The target was a dynein light chain from Mesangiospermae, with the sequence: MLEGKALVEDTDMPIKMQIQAMAYASQALDLYDVLDCKSIAAHIKKEFDKKYGNGWQCVVGSNFGCFFTHTKGTFIYFTLETLNFLIFKGASSPPPPPPPPQ

The starting antibody Fv, numbered sequentially along each of VH and VL, was: VH: EVQLVESGGGLVQPGGSLRLSCAASGFTISSYAMHWVRQAPGKGLEWVASIITDRGRTSYADSVKGRFTISADTSKNTAYLQMNSLRAEDTAVYYCARAILARGPDGALVTYIDYWGQGTLVTVSS VL: DIQMTQSPSSLSASVGDRVTITCRASQSIDDWLAWYQQKPGKAPKLLIYSATTLQSGVPSRFSGSRSGTDFTLTISSLQPEDFATYYCQQDIPFLPRTFGQGTKVEIK

In silico complex, binder last:
């Protein structure tokens, strides 16, 4: 189920960046178990930081909610296989860490 | 030295089965993707199947899905292609190939086939 | 699936000529394209990956370029050993790989 089964749900990225996001996600699935969402997210974040500069964030999972602020043109949410992928760049460099849960 | 040696080709009737082997030397297949690419006589190249050997993650061309199975045995450093329900249009030279992950000039990650075997001929004929 | 259309399907040229082969993708593939050379009876050999990056050991007379969805392989000064068929291939990781149909280069 890897042969072009990516589905973009929402984005403000340029098309080149969208292609890169899906390519890094596919590469991460080649490297890590589908249940190892932390390693998958880390891989994608690190590759985006290398290519586009620091400050990228990535969330990967089968079911999650998120609320965040992002720099214009840096957001994508897509599915590939059984996982959902959220990639964005924070509003400033580096992005603020999420607040700890209370 | 990197080498890929295909074997197991031959003549088979339509509906028959055949298993191809790709013996690797000079590298460990567990660190790479392995591919099968075929070339019908006088025709171009067609990708058939791929495996990420240490993850077991596979993909197939639509033309072979459900009929062909790619696998790897890392203890033998060998990739395989099990071909079932063979058809005349499956007649081709089957190449085994290794793919590597590299960086392009803009820093983007790319994958490409950097070594090919010599090929093994499969002929499907009545 | 992404179709890769090569042109011309064949050409004849003299040693020393500049030879250009084109490959068109049916939709955007960014720089996810490789070029291969195949001599008769032999396995293909990688020339260029990432559209423009020359593989180690490949002579510098080979070059690749891109304009949108059009990709070009250029041989700046054709040599006798360049008689072969040339294939482009798109390699976007989340799509099935596809090859162009090939361009046969014959030396006059």
């Amino acid at each position: 189920m890897l042969e072009g089964k990516a589905l973009v749900e929402d984005t403000d990225m340029p098309i080149k960046m969208q292609i890169q996001a899906m390519a890094y996600a596919s590469q991460a699935l080649d490297l890590y178990d589908v249940l190892d969402c932390k390693s998958i997210a880390a891989h994608i974040k690190k590759e985006f930081d290398k290519k586009y500069g620091n400050g990228w964030q990535c969330v990967v999972g089968s079911n999650f909610g998120c609320f965040f602020t992002h720099t214009k043109g840096t957001f994508i949410y897509f599915t590939l296989e059984t996982l959902n992928f959220l990639i964005f760049k924070g509003a400033s460099s580096p992005p603020p860490p999420p607040p700890p849960p209370q | 030295e990197v080498q890929l040696v295909e074997s197991g080709g031959g003549l088979v009737q339509p509906g028959g089965s055949l298993r191809l082997s790709c013996a690797a030397s000079g590298f460990t297949i567990s660190s790479y993707a392995m591919h099968w690419v075929r070339q019908a006589p006088g025709k171009g190249l067609e990708w058939v199947a791929s495996i990420i050997t240490d993850r077991g993650r596979t993909s197939y061309a639509d033309s072979v899905k459900g009929r062909f199975t790619i696998s790897a045995d890392t203890s033998k450093n060998t990739a395989y292609l099990q071909m079932n329900s063979l058809r005349a249009e499956d007649t081709a030279v089957y190449y085994c190939a290794r793919a590597i992950l590299a960086r392009g000039p803009d820093g983007a990650l790319v994958t490409y086939i950097d070594y090919w075997g010599q090929g093994t001929l499969v002929t499907v004929s009545s | 699936d992404i179709q890769m259309t090569q042109s011309p399907s064949s050409l004849s040229a003299s040693v020393g000529d500049r030879v250009t082969i084109t490959c068109r993708a049916s939709q955007s593939i960014d720089d996810w394209l490789a070029w291969y050379q195949q001599k008769p009876g032999k396995a293909p050999k990688l020339l260029i990956y990432s559209a423009t990056t020359l593989q180690s050991g490949v002579p510098s007379r080979f070059s690749g370029s891109r304009s949108g969805t059009d990709f070009t392989l250029t041989i700046s000064s054709l040599q006798p050993e360049d008689f072969a068929t040339y294939y482009c291939q798109q390699d976007i990781p989340f799509l099935p790989r596809t090859f162009g149909q090939g361009t046969k280069v014959e030396i006059k």

All structures and outcomes reflect a model's predictions about the interface, and none was measured in the laboratory.

The first candidate, VL F94S, was predicted to be deleterious. VL Phe94 had rested against Ile19, Met22 and Ala23 on a target helix, and with serine the complex could not be modelled confidently. A small polar side chain was probably a poor cover for this nonpolar patch.

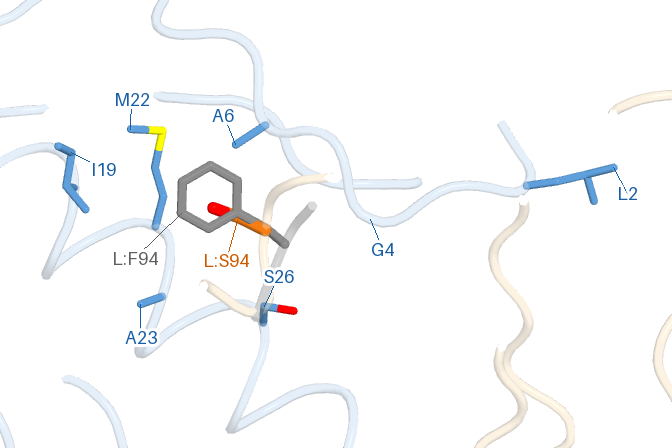
VL F94S near target Ile19, Met22 and Ala23, with the old side chain in gray, the new one in orange and target residues in blue. Only one of the repeated predictions is pictured each time, with dashes for its possible hydrogen bonds; some don't hold up in repeat predictions, and the text doesn't count them.

The pair VH D54E and VH R57D was inferior to the starting template by the score. In CDR-H2, Asp54 had no stable contact, whereas Arg57 formed salt bridges with target Asp30 and Glu81, lay against Leu29 and hydrogen-bonded to the Ser26 backbone. No reliable binding mode remained. Charge reversal beside two carboxylates was the likelier cause, although the mutations were not separated.

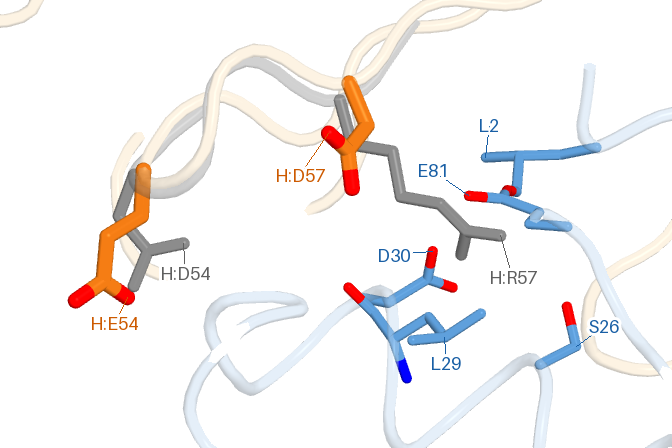
VH R57D and D54E, overlaid on the template's pose near target Ser26, Asp30 and Glu81.

Combining VH S59G with VL P96I gave a predicted loss. VH Ser59 had touched Glu3 in a target loop, while VL Pro96 had no consistent partner. The candidate's placement was uncertain, perhaps because adding a glycine or removing a proline loosened the backbone.

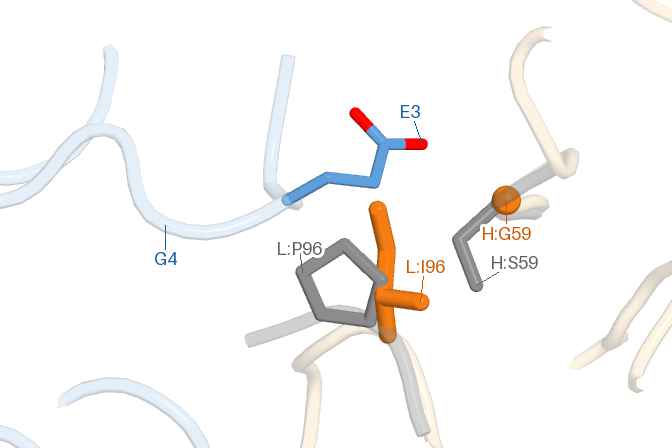
VL P96I and VH S59G, overlaid on the template's pose near target Glu3 and Gly4.

VH L101Y with VL I92V was predicted to be beneficial. In CDR-H3, Leu101 had only grazed target Gln27; tyrosine packed against it and hydrogen-bonded to target Asp30, though VH Leu109 lost contact with target Glu47. Neither residue at VL position 92 engaged the target steadily. The tyrosine's reach and hydroxyl offered a plausible but untested explanation, and both mutations entered the template.

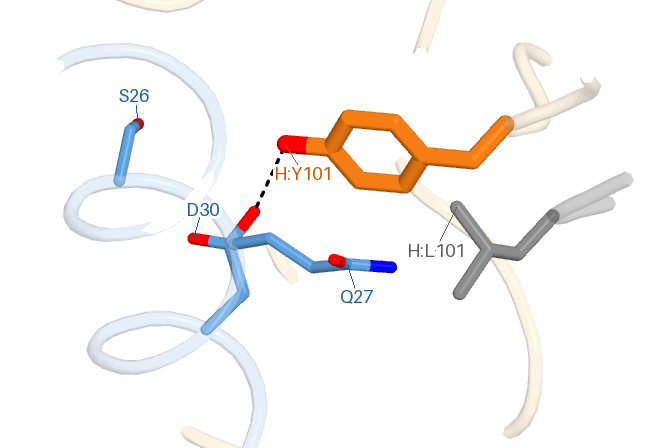
VH L101Y beside target Ser26, Gln27 and Asp30.

VL P93L made the Fv far less likely to bind, by the model. This CDR-L3 proline had sat against target Ala23, and the leucine variant had no dependable pose. The compact ring may have both fitted the helix surface and shaped the loop bearing VL Phe94.

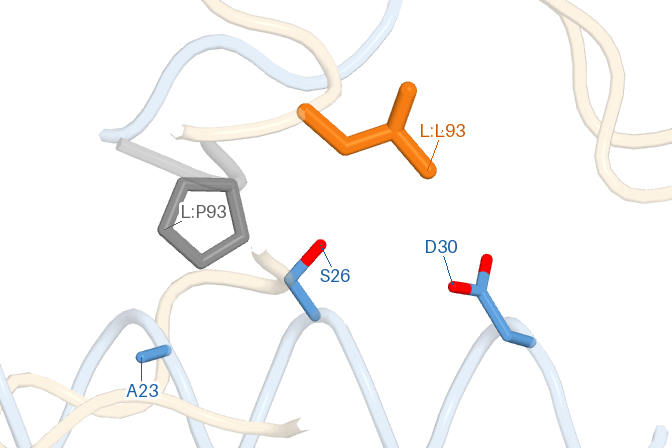
VL P93L, superposed on the template's pose near target Ala23, Ser26 and Asp30.

VH L109S produced a large predicted loss. Leu109 of CDR-H3 had lain along target Gln27, and with serine the model could not settle on an arrangement. Serine presumably offered too little nonpolar surface to cover the glutamine's methylene groups.

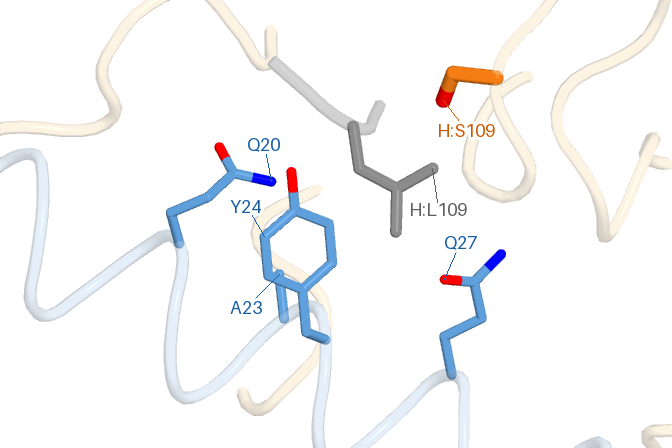
VH L109S, superposed on the template's pose near target Ala23, Tyr24 and Gln27.

The candidate carrying VH S59N and VL W32Y was superior by the score and became the template. In CDR-L1, Trp32 had packed against target Gln20 and Ala23; tyrosine kept the Ala23 contact and hydrogen-bonded to Gln20, which seemed to suit this partly polar surface. VH Asn59 only brushed target Glu3 and Gly4, much as serine had brushed Glu3. This comparison alone could not apportion the gain.

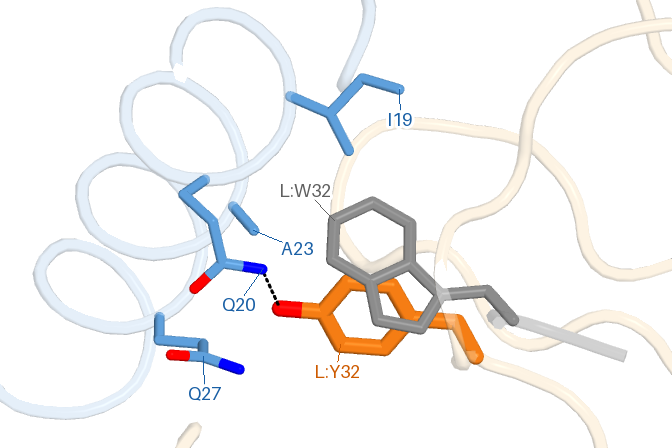
VL W32Y beside target Gln20 and Ala23.

VL F94S, repeated on this template, was predicted to be strongly deleterious. The ring had still covered target Ile19, Met22 and Ala23, and its removal again left no convincing complex. The hydrogen bonds acquired elsewhere apparently could not compensate.

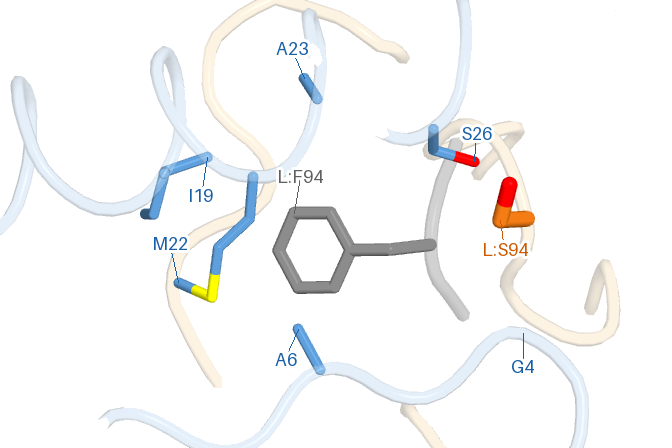
VL F94S, overlaid on the template's pose near target Ile19, Met22 and Ala23.

VH L109I with VL F94I was far inferior by the score. VH Ile109 touched target Gln27 and Glu47 but lacked leucine's backbone hydrogen bond to Gln27, while VL Ile94 retained only target Met22. Hydrogen bonds from VL Asp30 to target Gln20 and from the VL Pro93 backbone to target Ser26 also disappeared. Both mutations preserved hydrophobicity, suggesting that shape mattered at one or both sites.

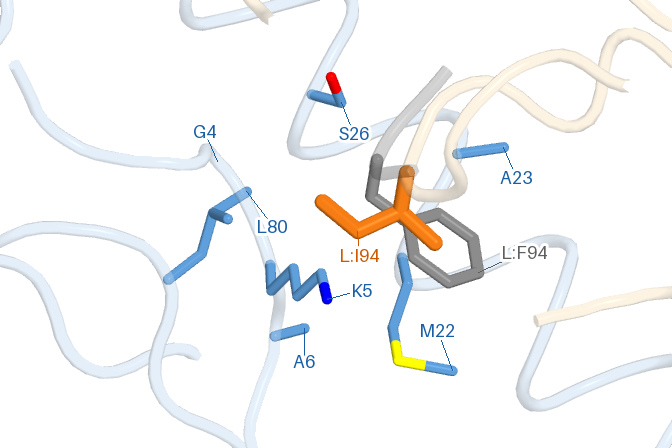
VL F94I near target Ala6, Met22, Ala23 and Leu80.

VH R55N led to a large predicted loss. Arg55 of CDR-H2 had stretched along target Leu31, Tyr32 and Asp33, forming a salt bridge with Asp33 and hydrogen bonds to the backbone of Leu29 and Tyr32. The variant could not be placed with confidence, probably because asparagine lacked the length and charge for this network.

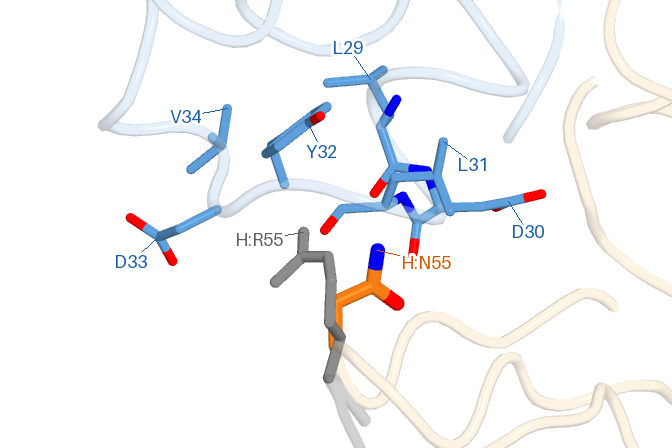
VH R55N, superposed on the template's pose near target Leu29, Leu31, Tyr32 and Asp33.

With VL D30L, the Fv was more likely to bind, by the model, and the mutation was retained. The CDR-L1 aspartate had formed a salt bridge with target Lys16 and a hydrogen bond with Gln20. Leucine instead packed against both residues and target Ile19. Extending the nonpolar contact appeared to be worth more than polar bonds for which water could compete.

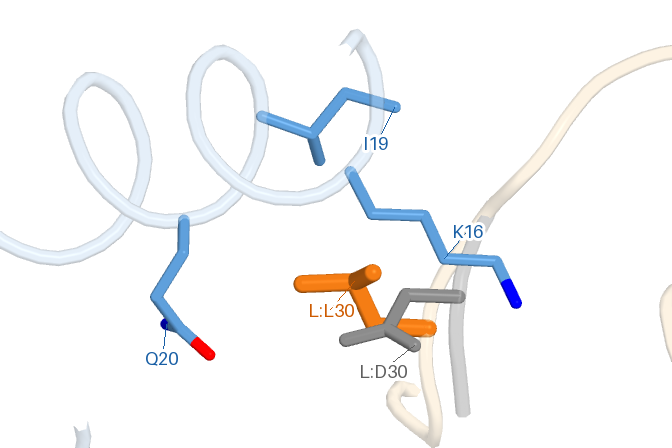
VL D30L beside target Lys16, Ile19 and Gln20.

VH I52L was predicted to be deleterious. Either isomer at this CDR-H2 position rested on target Asp30, so the direct contact did not explain the result. VH Arg55 lost its packing against target Leu31, hinting at an indirect effect on the loop.

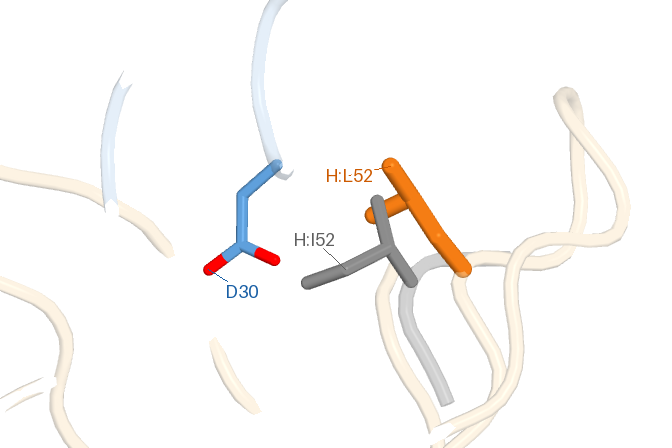
VH I52L beside target Asp30.

The reversion VH N59S was predicted to be neutral, and the template kept asparagine. A marginal contact with target Glu3 vanished, VH Tyr101 regained packing on target Gln27, and VH Arg55 lost its hydrogen bond to the target Tyr32 backbone. This indifference suggested that VL W32Y had supplied the earlier joint gain.

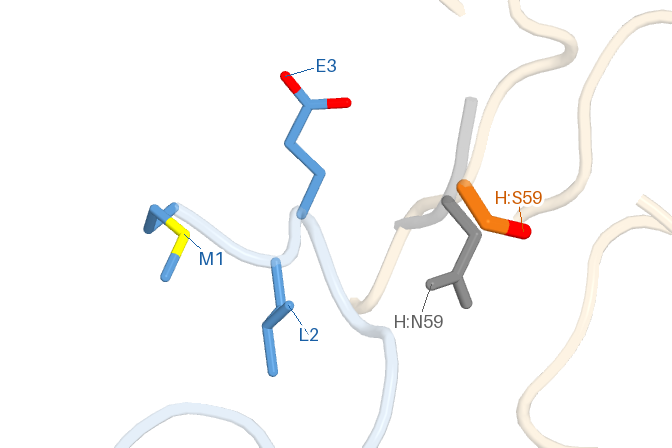
VH N59S near target Met1, Leu2 and Glu3.

VH N59Y together with VL F94I was less likely to bind than the template, by the model. Where VH Asn59 had skimmed target Glu3, tyrosine hydrogen-bonded to target Asp30, but VH Tyr101 lost its own bond to that residue and VH Arg57 its bond to the target Ser26 backbone. VL Ile94 kept target Met22 while exchanging Ile19 and Ala23 for Leu2, Ala6, Ser26 and Leu80. The new contacts seemingly did not repay those displaced.

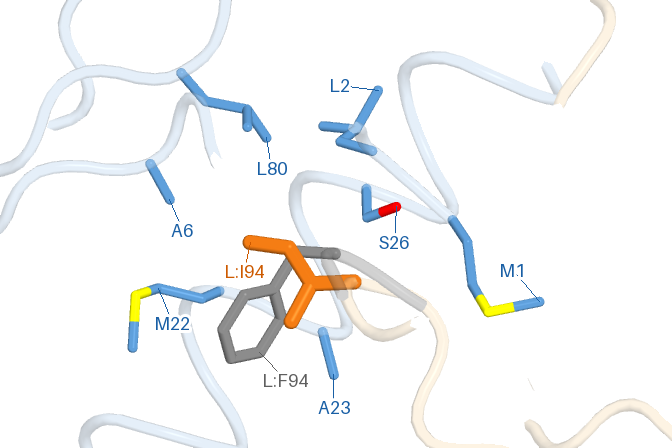
VL F94I among target Leu2, Ala6, Met22, Ser26 and Leu80.

VH A108E gave a predicted gain and was adopted. Ala108 of CDR-H3 had scarcely reached target Tyr24, whereas glutamate hydrogen-bonded to it and took over the salt bridge to target Lys51 from VH Asp106. VH Tyr101 also recovered its packing on target Gln27. These interactions presumably outweighed repulsion from nearby target Glu47.

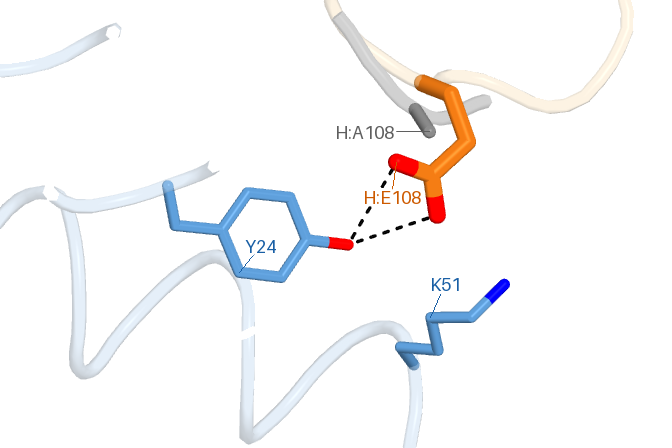
VH A108E beside target Tyr24 and Lys51.

This candidate was the best overall and far superior to the start by the score. It carried VH S59N, L101Y and A108E with VL D30L, W32Y and I92V, and its interface was predicted with confidence. Its sequence was: VH: EVQLVESGGGLVQPGGSLRLSCAASGFTISSYAMHWVRQAPGKGLEWVASIITDRGRTNYADSVKGRFTISADTSKNTAYLQMNSLRAEDTAVYYCARAIYARGPDGELVTYIDYWGQGTLVTVSS VL: DIQMTQSPSSLSASVGDRVTITCRASQSILDYLAWYQQKPGKAPKLLIYSATTLQSGVPSRFSGSRSGTDFTLTISSLQPEDFATYYCQQDVPFLPRTFGQGTKVEIK

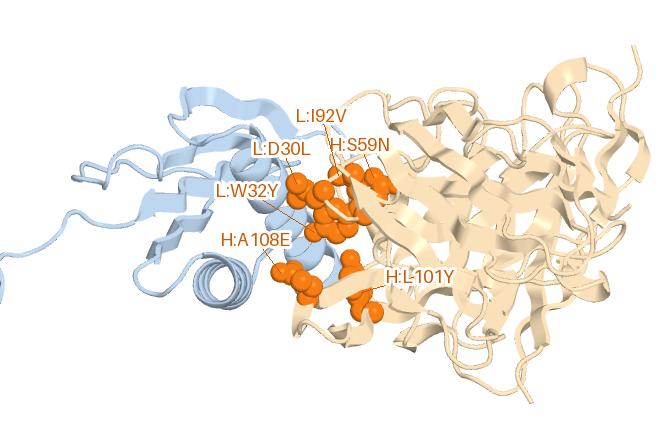
The final complex, with the target in pale blue, the Fv in pale orange and side chains that differ from the start as orange spheres.

Taken together, the predictions favored a binder that covered the target's Ile19, Met22 and Ala23 with closely fitting nonpolar groups: an aromatic ring at VL Phe94, a compact VL Pro93 and an aliphatic VL Leu30. At the polar margins they favored tyrosines able both to pack and to hydrogen-bond, VL Tyr32 at target Gln20 and probably VH Tyr101 at target Asp30, with VH Leu109 lying over target Gln27. The acidic region of target Asp30, Asp33 and Glu81 was best met by the long, positive VH Arg55 and Arg57 alongside VH Ile52, and target Tyr24 and Lys51 by VH Glu108. The predictions disfavored small polar residues at the hydrophobic anchors, loss of VL Pro93, and shorter neutral or acidic replacements for the arginines. Even conservative hydrophobic exchanges fared poorly at VH position 52 and, in the combinations tried, at VH position 109 and VL position 94.